The target was N-acetylmuramoyl-L-alanine amidase from Alphaproteobacteria.

Target sequence: MKFDSKGRLDNANWAPSPNFYPGANAREIIVMHYTAGYTAGSAINTFAVKGSKASAHFVVEVDGAITQMVSTNDRAWHAGGGYYQSRSQVNNFSIGIEIVNPGYHFSDGAGGYLNWARKPVKASQLKPFPGMTQAHDPWAGSAKLFWPNYPEAQLVAVEALTRALLKAYPTIRDVVGHRDVDGVRKLKVDPGPAFPLRRFRLLTDERSDETPPAPVMRVAVEDGGLNVRGGPGTAFAVMDWSPLRNGEDVEVLERLGDWYRIQRWFSGVAKRGWVFARYLEPPG

Starting minibinder sequence: MDFFKEKMMELLFKIQHIAEYIENNLDIDKEKLIKLLEYSLEAIDESREELYEYKDLSDEDKEEVYDKADEVEELVKKVLKLLRSS

Structure prediction before any mutation:
């Protein structure tokens, strides 16, 4: 499984979408999506239609069949106005993989399930999916939801595709879910807790990379903001782009004593400064 | 179902689920919940704009989505009023 110079996967189904910006994909991350449906046909048909204004680079069916719809050199319209490590316009630097899975279900109280629209689901519709992962909805608190598991044939195909992308494009440094790049809203939940995202993220660790990614930390302050300074100490002046707000993410460049040197992107311009380390935490 | 309609309806039902949960659990962190509901109103408005521009859905299917969006928006506004007044 290889990519050519035109960003096309060899021996894959090609179903072109008109919904993309040509060229200039920086290819820094892979974003995993689910369709919220039981079959691939509706997603492929929608992405092929100009008026939909939506697309993905790949659609992966329950049996592992891969359809490519946008060249990996081009910017598919899959992530909306998302953010990655405080960078907006995720479509400009990402590869979108749309994976067929129907999303969360509710118990019907009688051993069956209701889909996300609270409609009864026939057992035949769930046959391709090997059971359910039971996990709460992050914004609904303690409610238990049931997430159809991804078939192993599908996961093997997604893994092969991910390995091919990582081999072809050394600039790819991370694999994330759509939820992870939905910004502060967190209304997107795909690919859901049934998707083994860690299995795919570990593939980036196995690959030798000339430019290792900077660790990401999250600002954790109770009120006010976190001062950003020109050097590692309170004697250094506060920067004009200070302060950072609670919940903002930064890239950590180095540590000196109780201080981190951090980087944050503002409309494609990197700004750097020093913050007190105790106010940064892992991003979750 | 058309994929665009399906994704938009899935988002609306998700927002409905969130609002119903908050309505039944008003004693939770009010500031965080108010913000989540405000973001939900923004997402509903964005969905209406996208739906208006979408050509490959029948008028009947579009009306179904608009009706659901109106229903969910009314629920979200009701719950926001409860949170802000309590």
């Amino acid at each position: 499984m290889k990519f050519d110079s035109k960003g096309r996967l060899d021996n894959a189904n090609w179903a072109p979408s008109p919904n993309f910006y040509p060229g200039a994909n920086a290819r820094e991350i892979i974003v995993m999506h689910y369709t919220a449906g039981y079959t691939a046909g509706s997603a492929i048909n929608t992405f092929a239609v100009k008026g939909s204004k939506a697309s993905a680079h790949f659609v992966v069916e329950v049996d592992g069949a891969i359809t490519q719809m946008v060249s990996t050199n081009d910017r598919a319209w899959h992530a909306g106005g998302g953010y990655y490590q405080s960078r907006s316009q995720v479509n400009n630097f990402s590869i979108g993989i749309e994976i067929v899975n129907p999303g969360y279900h509710f118990s019907d109280g009688a051993g069956g399930y209701l889909n996300w629209a609270r409609k009864p689901v026939k057992a035949s519709q769930l046959k391709p999916f090997p059971g359910m992962t039971q996990a709460h909805d992050p914004w609904a608190g303690s409610a238990k939801l049931f997430w159809p598991n991804y078939p192993e044939a599908q996961l093997v195909a997604v893994e092969a595709l991910t390995r091919a992308l990582l081999k072809a494009y050394p600039t790819i440094r991370d694999v994330v879910g759509h939820r992870d790049v939905d910004g502060v809203r967190k209304l997107k939940v795909d690919p859901g807790p049934a998707f083994p995202l860690r299995r795919f993220r570990l593939l980036t660790d196995e690959r030798s990379d000339e430019t290792p990614p900077a660790p990401v930390m999250r600002v954790a302050v109770e009120d006010g903001g976190l001062n950003v300074r020109g050097g590692p100490g309170t004697a250094f002046a506060v920067m004009d782009w200070s302060p950072l707000r609670n919940g903002e993410d930064v890239e950590v460049l180095e540590r000196l004593g109780d201080w981190y040197r951090i980087q944050r992107w503002f409309s494609g311009v990197a700004k750097r400064g020093w913050v007190f380390a105790r106010y940064l935490e892992p991003p979750g | 179902m058309d994929f665009f309609k399906e994704k938009m309806m899935e988002l609306l039902f998700k927002i409905q689920h969130i609002a119903e949960y908050i309505e039944n659990n008003l004693d939770i962190d009010k500031e965080k919940l108010i913000k989540l509901l405000e973001y939900s109103l923004e997402a509903i408005d964005e969905s209406r704009e996208e739906l208006y521009e979408y050509k490959d859905l029948s008028d009947e299917d579009k009306e179904e989505v608009y009706d659901k969006a109106d229903e969910v928006e009314e629920l979200v506004k009701k719950v926001l009023k409860l949170l802000r007044s309590s």

Nothing was measured in a laboratory: all structures and effects on binding were computed.

## Round 1: Phe3 to Leu

The predicted verdict on binder Phe3 to Leu was reduced binding relative to the starting design, the first reference. In helix 1, Phe3 had nestled against target Thr35, Ser42, Ala43, Thr46 and Phe47. The variant could not be placed reliably, perhaps because leucine filled this patch less fully.

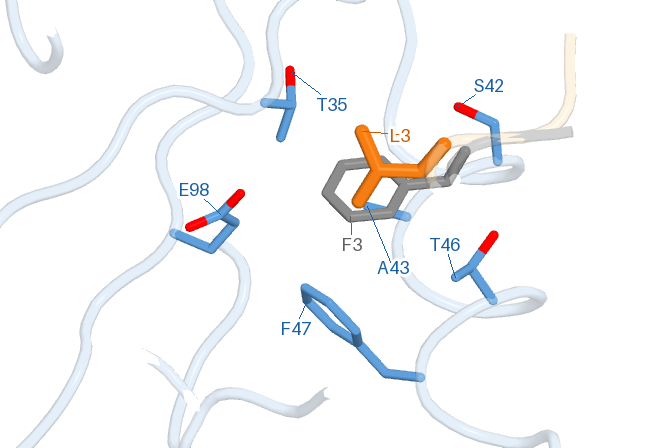
Binder Phe3 (gray) to Leu (orange), with target Thr35, Thr46, Phe47 and nearby residues in blue. Only one of the repeated predictions is pictured each time, with dashes for its possible hydrogen bonds; some don't hold up in repeat predictions, and the text doesn't count them.

## Round 2: Glu20 to Ala

Introducing Glu20 to Ala brought a decline in predicted binding. This helix 1 glutamate had formed a salt bridge with target Arg118. Alanine offered no charge to pair with, and the modelled complex became uncertain.

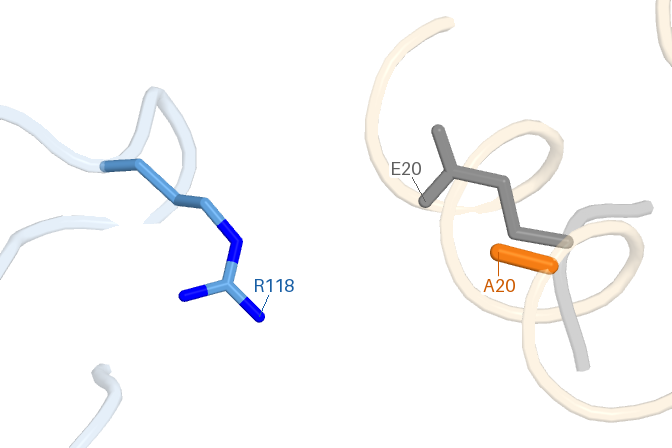
Glu20 to Ala, beside target Arg118.

## Round 3: Tyr21 to Ile

When Tyr21 to Ile was applied, computed binding fell sharply. The ring, on helix 1, had rested on target Ala140. No dependable arrangement emerged with isoleucine, whose shorter, branched shape may have been a poor substitute.

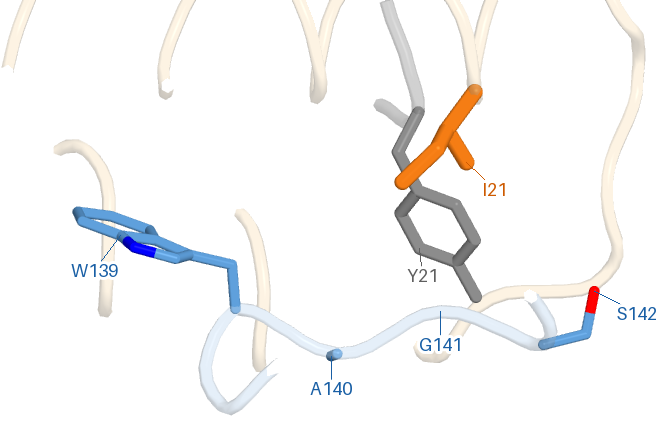
Tyr21 to Ile, near target Trp139, Ala140, Gly141 and Ser142.

## Round 4: Phe3 to Tyr

The change was Phe3 to Tyr, and the predicted hold was about the same. Tyrosine kept the ring's packing and made hydrogen bonds to target Glu98 and, through its own backbone, Thr46. These brought no clear advantage, so Phe3 stayed.

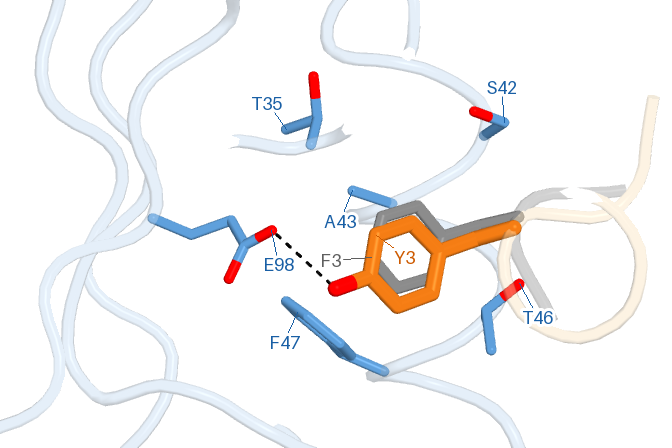
Phe3 to Tyr, with target Thr35, Thr46, Phe47 and Glu98.

## Round 5: Glu10 to Pro

For Glu10 to Pro, the computed verdict was greatly reduced binding. Glu10 had lain against target Ala36 and Trp116, whereas the variant found no convincing fit. Proline, lacking a backbone amide hydrogen, probably disrupted helix 1.

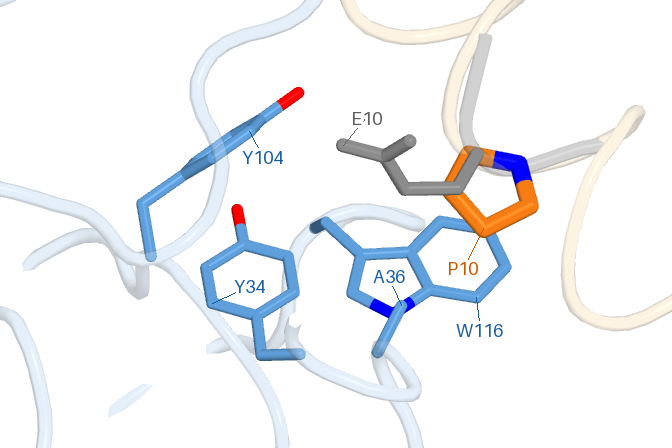
Glu10 to Pro, overlaid on the reference pose, with target Tyr34, Ala36, Tyr104 and Trp116.

## Round 6: Leu11 to Ser

Introducing Leu11 to Ser lowered expected binding. Leu11, in helix 1, had only grazed target Leu187, yet serine left the binder's placement in doubt. A small polar residue may have supported the helix less well.

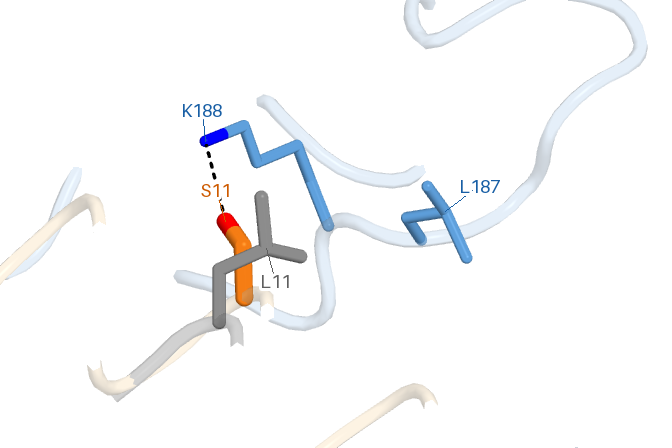
Leu11 to Ser, near target Leu187 and Lys188.

## Round 7: Phe3 to Val

With Phe3 to Val applied, predicted binding went far down. The ring that had reached target Thr46 and Phe47 was gone, and no trustworthy complex emerged. Together with leucine and tyrosine, valine suggested that this patch needed a large, preferably aromatic side chain.

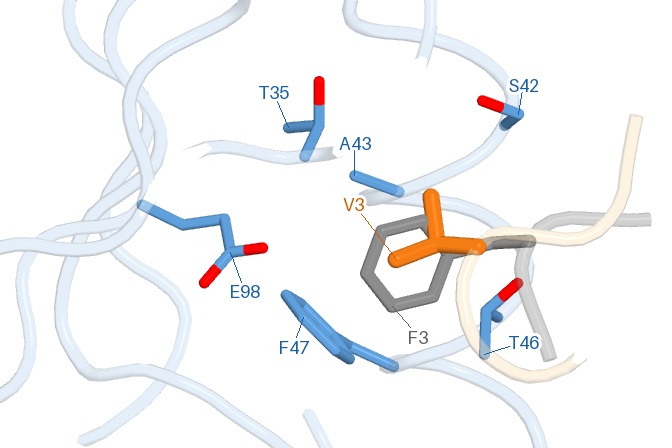
Phe3 to Val, with target Thr35, Ala43, Thr46 and Phe47.

## Round 8: Met9 to Tyr

The replacement was Met9 to Tyr, and the modelled hold was looser. Both side chains met target Trp116 from helix 1, and binder Lys14 gained contact with target Val189. The contacts did not explain the decline.

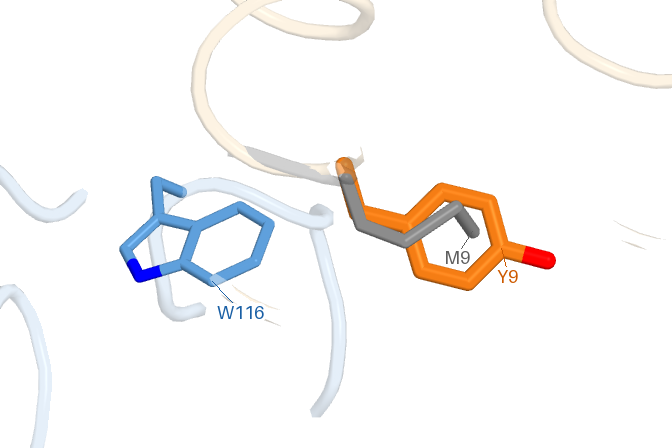
Met9 to Tyr, beside target Trp116.

## Round 9: Ser40 to Trp

The verdict on Ser40 to Trp was essentially unchanged predicted binding. In helix 2, serine had merely brushed target Leu187; tryptophan leaned on it and hydrogen-bonded to the backbone of target Arg185. Helix 1 gained contacts too, but binder Lys14 lost its packing with target Trp139, possibly offsetting the gains. Ser40 stayed.

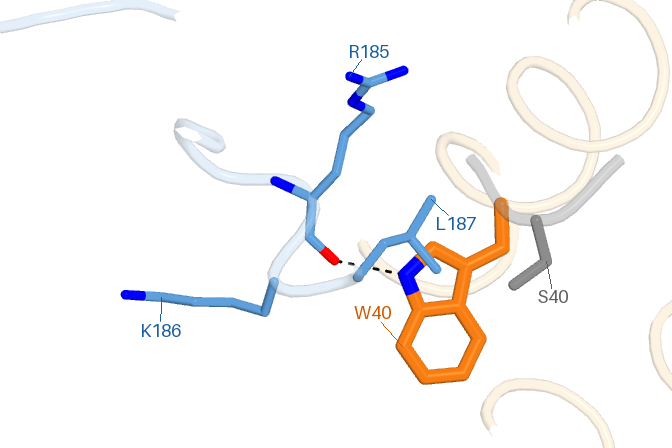
Ser40 to Trp, with target Arg185, Lys186 and Leu187.

## Round 10: Asp56 to Leu

Introducing Asp56 to Leu improved predicted binding, and this variant became the reference. The loop aspartate had touched only target Val49, while leucine also covered Gly51 and Ser52. Elsewhere, binder Glu6, Glu10 and the Lys14 backbone gained hydrogen bonds to target Ser42, Tyr34 and Tyr104, respectively, though binder Tyr54 lost target Gly51. Broader nonpolar packing may have seated the binder better.

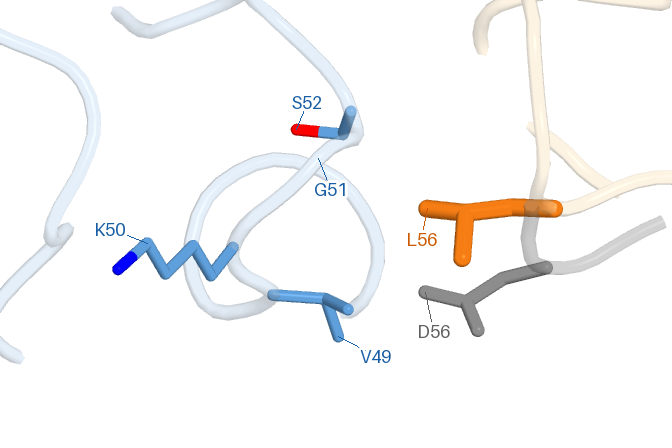
Asp56 to Leu, along target Val49, Lys50, Gly51 and Ser52.

## Round 11: Glu10 to Arg

When Glu10 to Arg was applied, computed binding went down. Arginine still met target Ala36 and Trp116, but traded the hydrogen bond to Tyr34 for one to the Ala36 backbone. The binder shifted, and its Phe3 lost target Thr35, Ala43 and a hydrogen bond to Thr46 while gaining Ser52. The longer, oppositely charged side chain apparently unsettled that anchor.

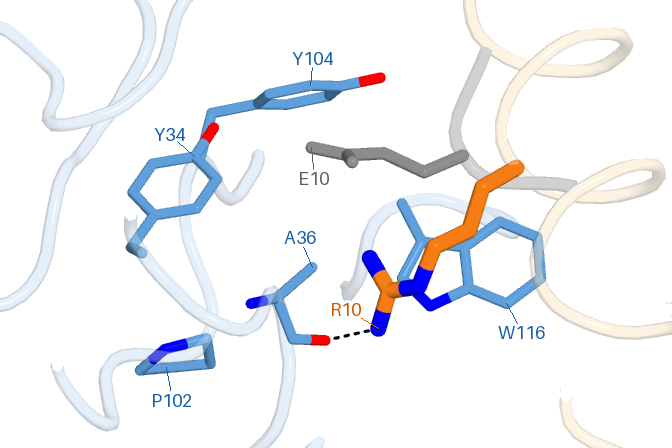
Glu10 to Arg, with target Tyr34, Ala36, Tyr104 and Trp116.

## Round 12: Gln16 to Ile

The change was Gln16 to Ile, and the expected hold was looser. Either residue, on helix 1, only skimmed target Arg118. Binder Glu6 lost its hydrogen bond to target Ser42, but local contacts offered no explanation.

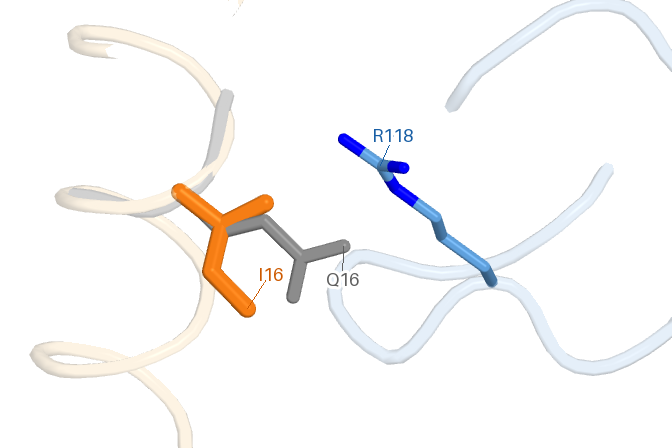
Gln16 to Ile, near target Arg118.

## Round 13: Lys14 to Tyr

The predicted verdict on Lys14 to Tyr was greatly improved binding, making this the reference. From helix 1, lysine had contacted target Tyr104, Trp139, Leu187 and Val189. Tyrosine kept Tyr104 and Val189, gave up a hydrogen bond to the Leu187 backbone, and both packed against and hydrogen-bonded to target Asp137. Binder Glu10 also engaged target Tyr104, and binder Leu11 settled onto Leu187. A rigid ring with a polar tip seemed to suit this mixed surface.

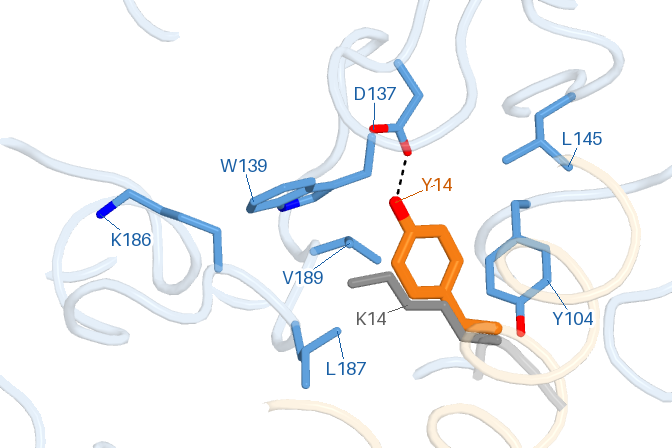
Lys14 to Tyr, among target Tyr104, Asp137, Trp139, Leu187 and Val189.

## Round 14: Leu56 to Gln

Introducing Leu56 to Gln gave no real shift in modelled binding. Glutamine kept target Val49 and exchanged packing against Gly51 and Ser52 for a hydrogen bond to the Lys50 backbone. Length or the absence of negative charge may therefore have mattered more than hydrophobicity. Leu56 stayed.

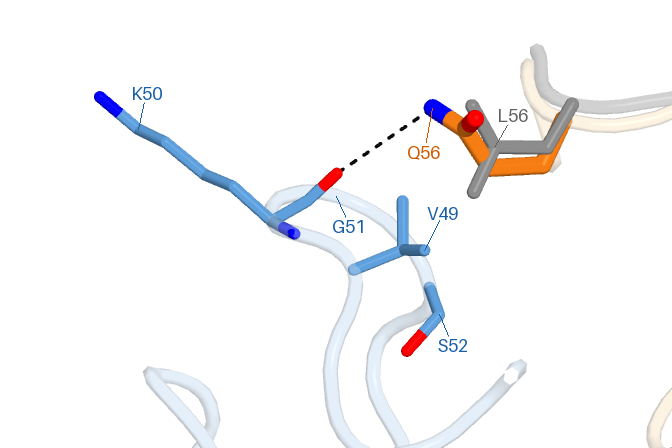
Leu56 to Gln, along target Val49, Lys50, Gly51 and Ser52.

## Round 15: Leu33 to Asn

When Leu33 to Asn was applied, predicted binding went up, and the replacement was kept. Neither residue, in helix 2, made lasting contact with the target, and binder Glu53 lost a salt bridge to target Lys53. The contacts left this gain unexplained.

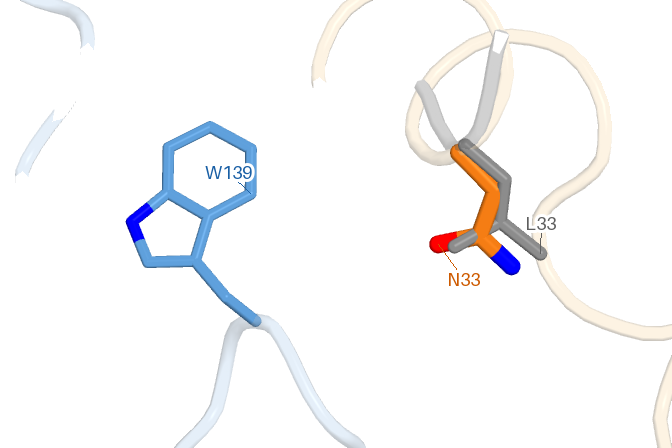
Leu33 to Asn, with target Trp139.

## The resulting design

The best design combined Asp56 to Leu, Lys14 to Tyr and Leu33 to Asn. Its interface was modelled with confidence, and its predicted binding far exceeded that of the start.

Final sequence: MDFFKEKMMELLFYIQHIAEYIENNLDIDKEKNIKLLEYSLEAIDESREELYEYKLLSDEDKEEVYDKADEVEELVKKVLKLLRSS

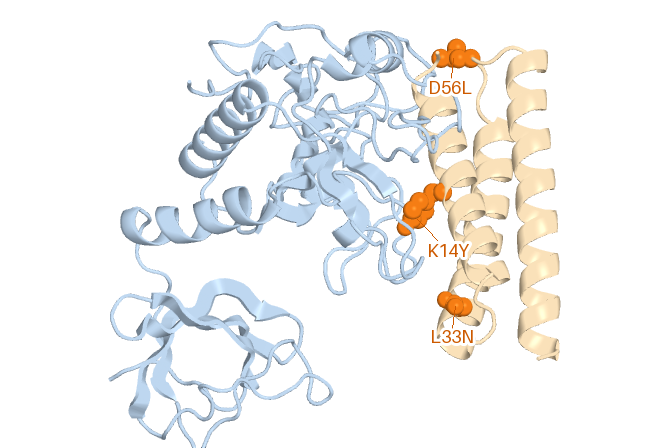
The final complex, with the target pale blue, the binder pale orange and the replaced side chains as orange spheres.

The predictions favored an interface carried by binder helix 1: phenylalanine or tyrosine at position 3, tyrosines at 14 and 21, and glutamates at 10 and 20 facing target Tyr34 and Arg118, respectively. They also preferred keeping binder Met9, Leu11 and Gln16, with asparagine at 33 and uncharged leucine or glutamine at loop position 56. Helix 2 contacted target Trp139, Val184 and Arg185 through positions that were not varied.

The predictions argued against smaller aliphatic residues at 3 and 21, proline or arginine at 10, and removing the charge at 20. Extra contacts alone, as with tryptophan at 40, did not guarantee better predicted binding.